# Side-chain replacements in a minibinder designed against futalosine hydrolase

Target sequence, futalosine hydrolase from Saprospiraceae: MKILLVSATVFELMPTLEYLEKHFETKSFSEFTNGIHSIHPFVTGVGSPLMAFGMGKLHDAPTYDLVIHGGLSGAYNHQFNLGDVVEVVKERWADLGVEEQDGGFTDLVEMELMDGNRIPFSEGWILNKQTKYTTGLKQCTGLTVNKVSGTQKTIDAIKNKYAADVESMEGATLFYACRMWDIPFISIRGISNYVQPRDKSSWKIPEAIEKMNEQIIGMIGKL

Starting sequence of the 64-residue minibinder: MKRKVQKFVYRLFKEGKMSLELVEKFNPVLSTGGPTEEEVERMYRLLEVIEETGDESEMFELLK

The target site combined a hydrophobic surface (V10, F11, M14, P15, I205, P206 and I209) with the exposed ring of F29 and the charged residues E18, E21, K200 and E210. In the starting model, binder helix 1 ran from target F29 and E21 across F11 to P206 and E210, while helix 2 lay against target T9, F11, K200 and I205.

All structures, and all judgments of whether binding rose, fell or held, were computed rather than measured. Each candidate was made from the current lead, the best design up to that point, and compared with it.

## Helix 3

The replacement V40Q plainly improved predicted affinity over the starting design. Binder position 40 made no steady contact with the target as either valine or glutamine. New packing appeared on helix 1 instead, with binder K2 against target F29, binder R3 against target E21 and binder Q6 against target M14. The effect was presumably indirect, and the contacts did not reveal its mechanism. V40Q was carried forward.

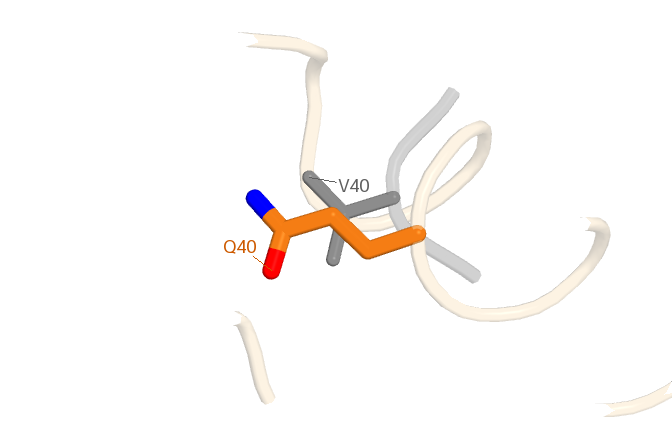
V40Q, with no target residue near enough to draw; close-ups show the old side chain in gray, the new one in orange and target residues in blue. Here and below, any dashes link polar atoms that lie close in one sampled model; the text counts only contacts that most of the models share.

## Helix 2 and the surface around target F11 and K200

When E24R was introduced, the modeled complex was far weaker. Binder E24 had formed a salt bridge with target K200, whereas arginine placed a positive charge beside that lysine. Exchanging an attraction for a repulsion was the likely cause, and E24 was retained.

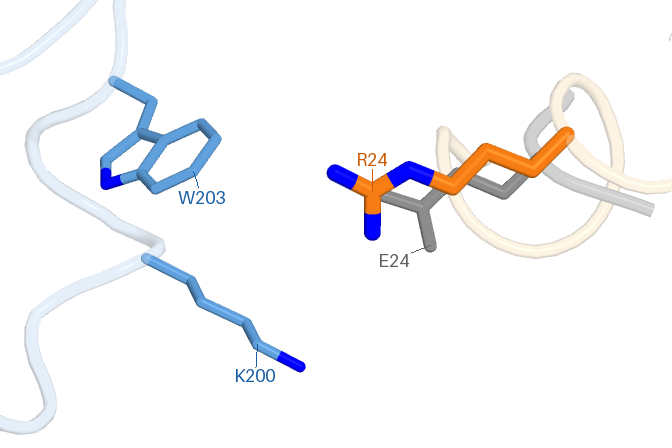
E24R with target K200 and W203.

The modeled complex suggested that V23Y greatly tightened binding. Both residues packed against target F11, but a tyrosine ring offers a much broader surface than valine and probably covered the phenylalanine more fully. Binder K14 also gained packing on target P206, and binder S31 on target T9, although binder L20 lost touch with target I205. This candidate became the current lead.

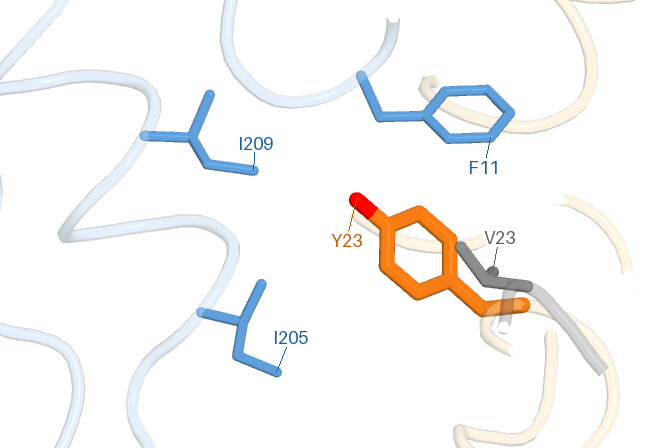
V23Y with target F11, I205 and I209.

L20I, L30I and S31L were evaluated together, and the prediction was strongly unfavorable. Binder I20 stayed against target K200 and added I205, but I30 no longer held the contact that leucine had made with target F11. Binder S31 had packed on target T9 and hydrogen-bonded to the backbone of target V10; L31, which has no hydroxyl, did neither.

Binder V29 picked up target V43 and G45, while on helix 1, R3 lost its packing on target E21 and its hydrogen bond to the target F29 backbone, and Q6 left target M14. The pattern suggested a shift of the whole binder that could not be assigned to any one replacement.

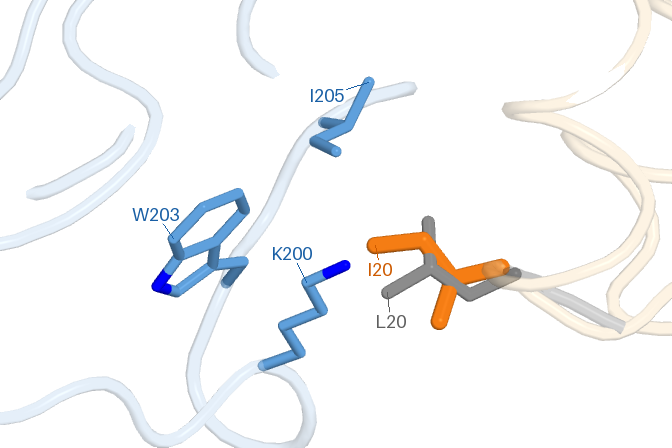
L20I with target K200, W203 and I205.

The candidate carrying Y23F, F26N and T36S lost much of the current lead's predicted binding strength. It could not be placed on the target with confidence, so its contacts were unknown. Binder Y23 and F26 had both rested on target F11, while T36 lay in a loop without steady target contact. A small polar asparagine may have suited the hydrophobic surface poorly, but this candidate did not separate the effects.

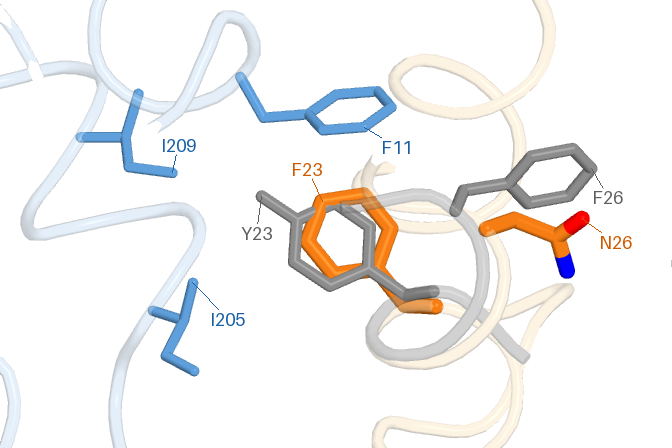
Y23F and F26N with target F11, I205 and I209.

## Helix 1 beside target E21 and F29

R3A severely impaired predicted binding. Binder R3 had packed on target E21 and F29, formed a salt bridge with E21 and donated a hydrogen bond to the F29 backbone. Alanine made no steady contact. Packing was also lost between binder Q6 and target M14, binder K7 and target E18, and binder S31 and target T9, suggesting that the arginine helped to seat the wider interface.

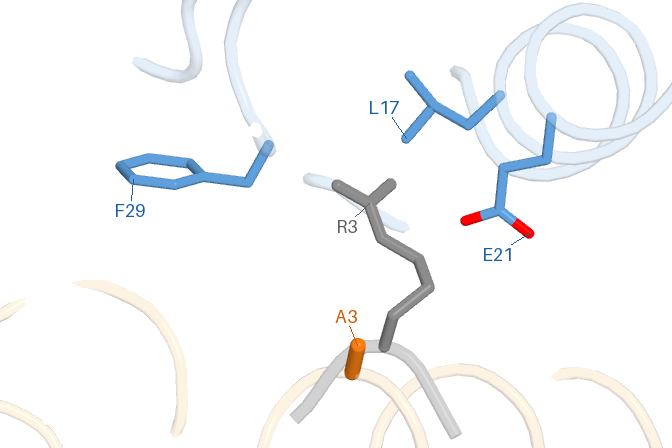
R3A with target L17, E21 and F29.

The more conservative R3K also weakened predicted affinity by a large margin. Lysine kept the salt bridge with target E21 but lost the packing and the backbone hydrogen bond, and binder Q6 and K7 again lost their packing on target M14 and E18. Positive charge alone was evidently insufficient. The flat guanidinium group of arginine can donate hydrogen bonds in several directions while lying against a ring, which probably let it serve E21 and F29 at once. R3 was retained.

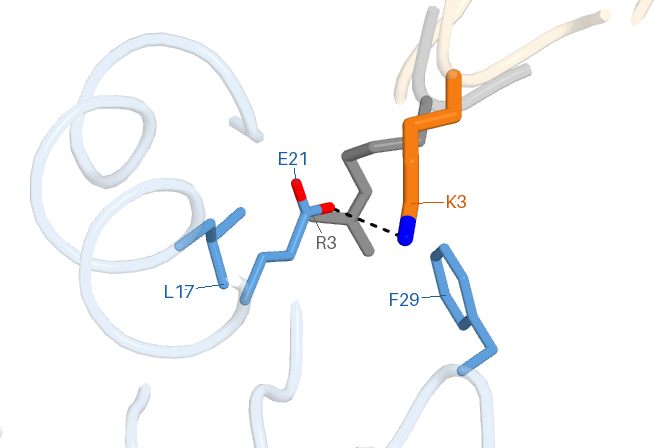
R3K with target L17, E21 and F29.

## The hydrophobic center and its charged margins

When Y23F was introduced alone, predicted binding was essentially unchanged. Binder F23 packed on target F11 as tyrosine had, implying that the advantage over valine came from the ring and owed little to the hydroxyl. The earlier loss with Y23F, F26N and T36S therefore probably involved the other replacements or the combination. The current lead kept Y23.

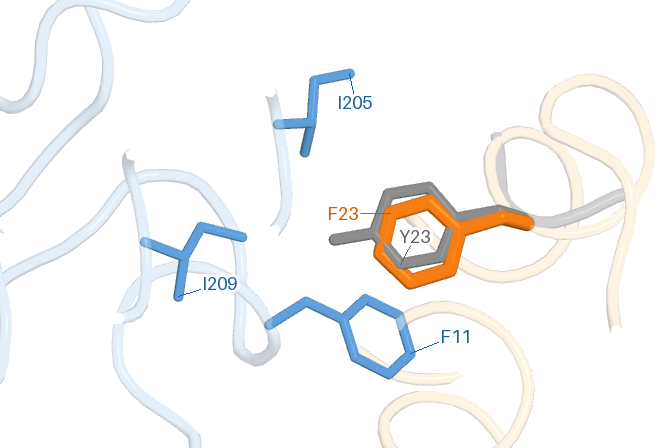
Y23F with target F11, I205 and I209.

Modeling indicated that F13E, Y23E and E24K together greatly loosened binding, and it yielded no reliable arrangement of the complex. Binder F13 had covered target I205 and P206, and Y23 had covered target F11. Glutamate is costly to bury against such nonpolar groups, and lysine at binder position 24 could not reproduce the salt bridge with target K200. Any or all of these changes could have contributed.

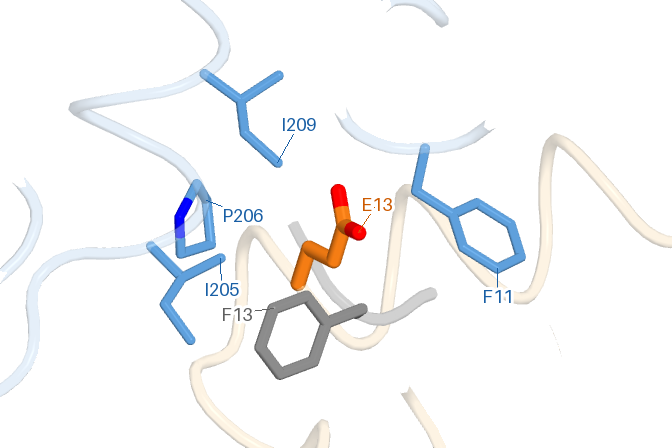
F13E, laid onto the earlier design's pose, with target F11, I205, P206 and I209.

L30M was evaluated next, and its predicted effect was plainly unfavorable. Binder position 30 packed against target F11 with either residue, so the contacts did not explain the decline. Methionine is more flexible than leucine and may have fitted less snugly. L30 was retained.

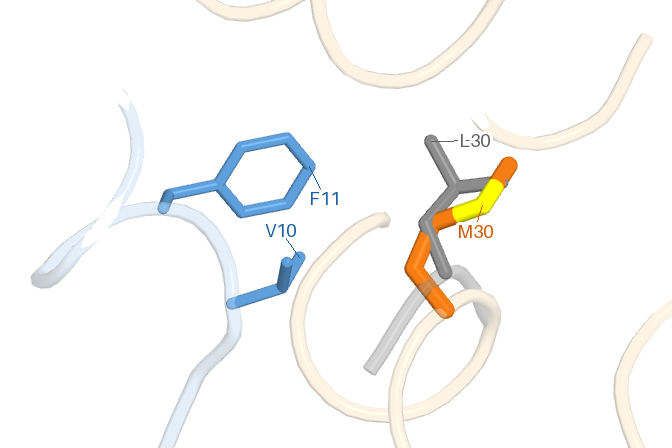
L30M with target V10 and F11.

The interaction computed for K2P, R3L and E24D was far weaker than that of the current lead, with no dependable binding pose. Binder K2 had packed on target F29, and proline might have altered the start of helix 1. Leucine could supply none of the polar interactions of binder R3 with target E21 and F29, while aspartate kept the charge of binder E24 but had less reach toward target K200. The single replacements at position 3 made R3L a plausible contributor, although it was not isolated.

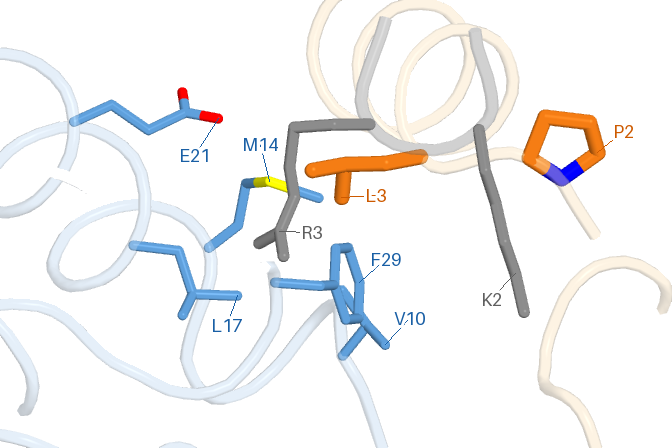
R3L and K2P with target V10, M14, L17, E21 and F29.

K14E, E24N and S31Y together sharply impaired predicted binding, and the binder's position again became uncertain. Binder K14 had packed on target P206 and E210 and paired with the charge of E210, which a glutamate would be expected to repel. Asparagine removed the charge that binder E24 had presented to target K200. Tyrosine put a bulky ring where binder S31 had fitted against target T9 and the V10 backbone. Their separate contributions were unresolved.

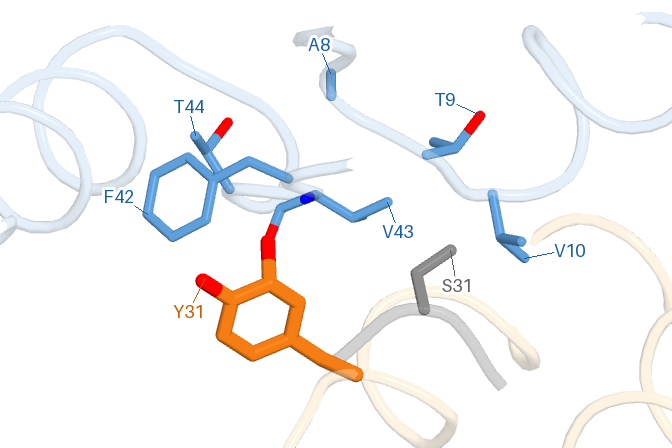
S31Y with target A8, T9, V10, F42, V43 and T44.

## The middle of helix 1

K7I substantially weakened predicted affinity. Binder K7 had packed on target E18 and formed a salt bridge with target E21. Isoleucine kept the E18 contact and added target M14, but could not form the ion pair. Further along the helix, binder K14 gained a salt bridge with target E18 and left P206, while binder Y10 and F13 lost target I209 and I205, respectively. The new interactions apparently did not compensate for the lost charge pair and the poorer coverage of the hydrophobic patch.

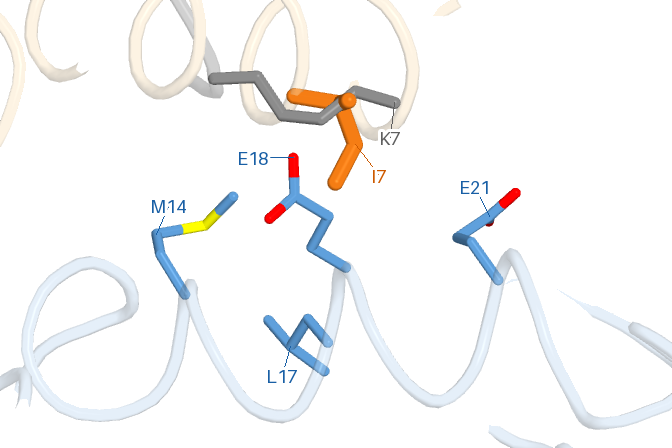
K7I with target M14, L17, E18 and E21.

When V9Y was introduced, the modeled complex was far weaker and had no well-defined pose. Binder V9 had packed against target F11, the same residue that V23Y had covered. Tyrosine may simply have been too large for the space at position 9, though no contacts were available to confirm this. The value of a ring near target F11 thus appeared to depend on where it was attached. V9 was retained.

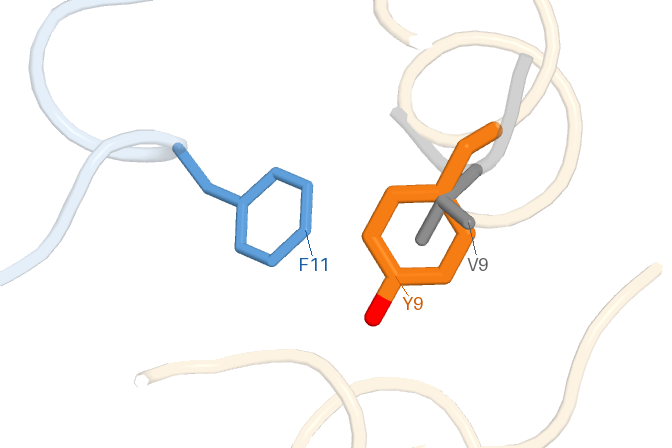
V9Y, laid onto the earlier design's pose, with target F11.

## The rim of the interface and the supporting scaffold

The modeled complex suggested that F26L, G34N and E52A together plainly tightened binding. Binder F26 had packed on target F11, whereas L26 only grazed it. Binder positions 34, in a loop, and 52, in helix 3, had no steady target contact before or after, and binder R3 lost its packing on target E21. The contacts therefore did not account for the gain, and no single replacement could be credited, but a ring at position 26 was evidently dispensable in this setting. All three were carried into the current lead.

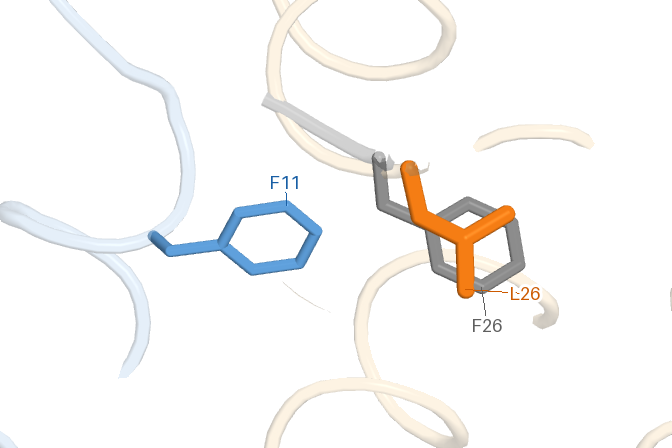
F26L with target F11.

S31T, R42E and E51D were assessed as a set, and the prediction was plainly unfavorable. Binder T31 preserved the packing on target T9 and the hydrogen bond to the target V10 backbone, and also reached target V43. Binder positions 42 and 51 remained without steady target contact. An added contact thus accompanied a poorer result, whose cause could have lain at the interface or within helix 3.

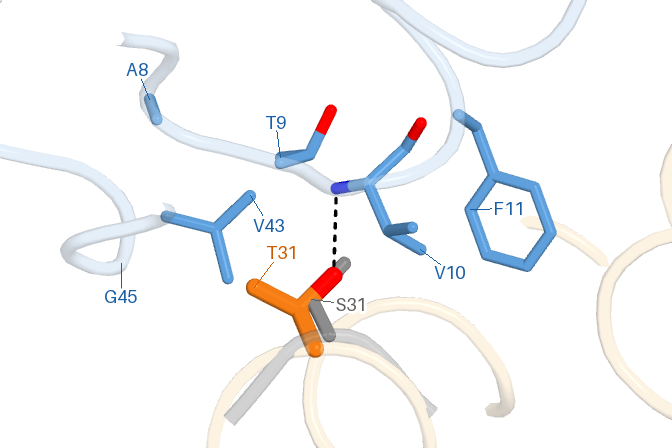
S31T with target A8, T9, V10, F11, V43 and G45.

The K2Y candidate kept about the predicted binding strength of the current lead. Tyrosine packed against target F29, as binder K2 had. Either a ring or the hydrocarbon portion of lysine seemed adequate at this edge of the site, and K2 stayed in place.

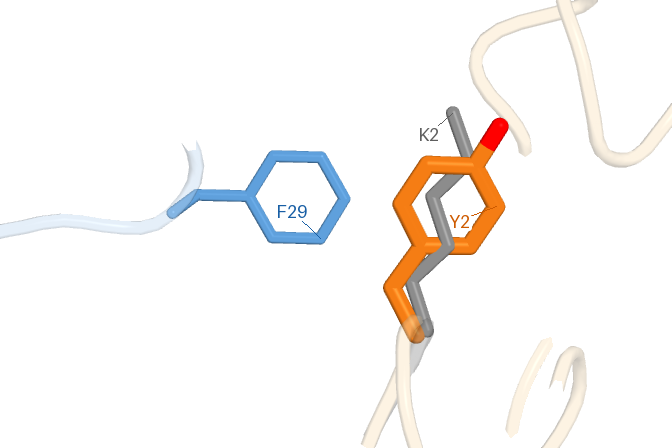
K2Y with target F29.

The combination of E24R, S31T and I50V plainly impaired predicted binding. Binder R24 again brought like charge close to target K200 in place of the salt bridge, and binder L20 lost its packing on that lysine. Binder T31 kept the serine's contacts and added target V43, while binder position 50 had no steady target contact in either form. E24R was the likeliest contributor, given its effect alone, although S31T had also been present in another weakened candidate. None of these replacements was kept.

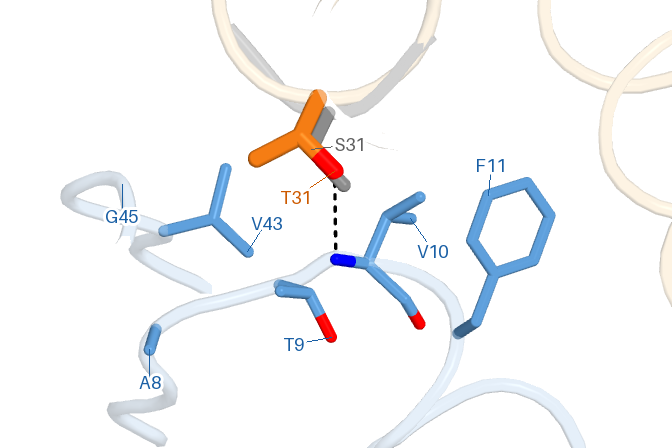
S31T, from the candidate that also carried E24R and I50V, with target A8, T9, V10, F11, V43 and G45.

## The resulting design and the requirements of the site

The best design overall carried V23Y, F26L, G34N, V40Q and E52A. Its interface was modeled with confidence, and its predicted binding was far stronger than that of the starting design.

Final binder sequence: MKRKVQKFVYRLFKEGKMSLELYEKLNPVLSTGNPTEEEQERMYRLLEVIEATGDESEMFELLK

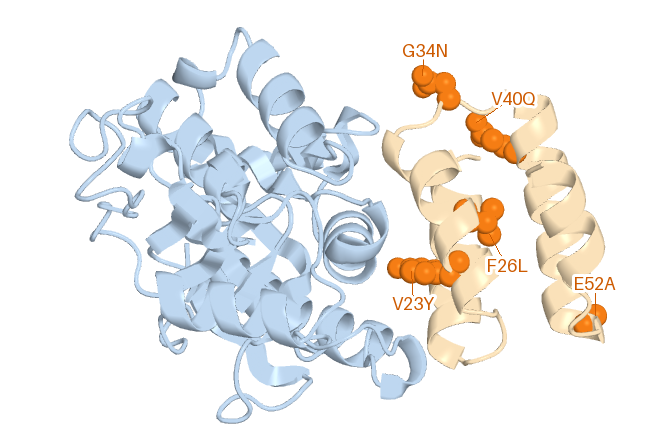
The whole final complex, with the target in pale blue, the binder in pale orange and side chains that differ from the start as orange spheres.

The predictions favored closely fitted hydrophobic packing around target F11: an aromatic ring at binder position 23, either tyrosine or phenylalanine, a compact valine at 9 and leucine at 30. Binder Y10 spanned target F11, M14, P15 and I209 and hydrogen-bonded to E210, and binder F13 covered target I205 and P206. Both remained in the best design, although Y10 was never varied and F13 only in combination.

Around this center, the predictions favored complementary charges: arginine specifically at binder position 3 for target E21 and F29, lysine at 7 for target E21, and glutamate at 24 for target K200. Binder K14, paired with target E210, and the small hydroxyl-bearing S31, against the target V10 backbone, were supported less directly, having been replaced only in combinations. Binder position 2 accepted tyrosine, and position 26 accepted leucine alongside other changes.

The models disfavored positive charge beside target K200, alanine or lysine at binder position 3, isoleucine at 7, tyrosine at 9 and methionine at 30. An extra contact did not by itself signal better predicted binding, and residues away from the interface could still influence it.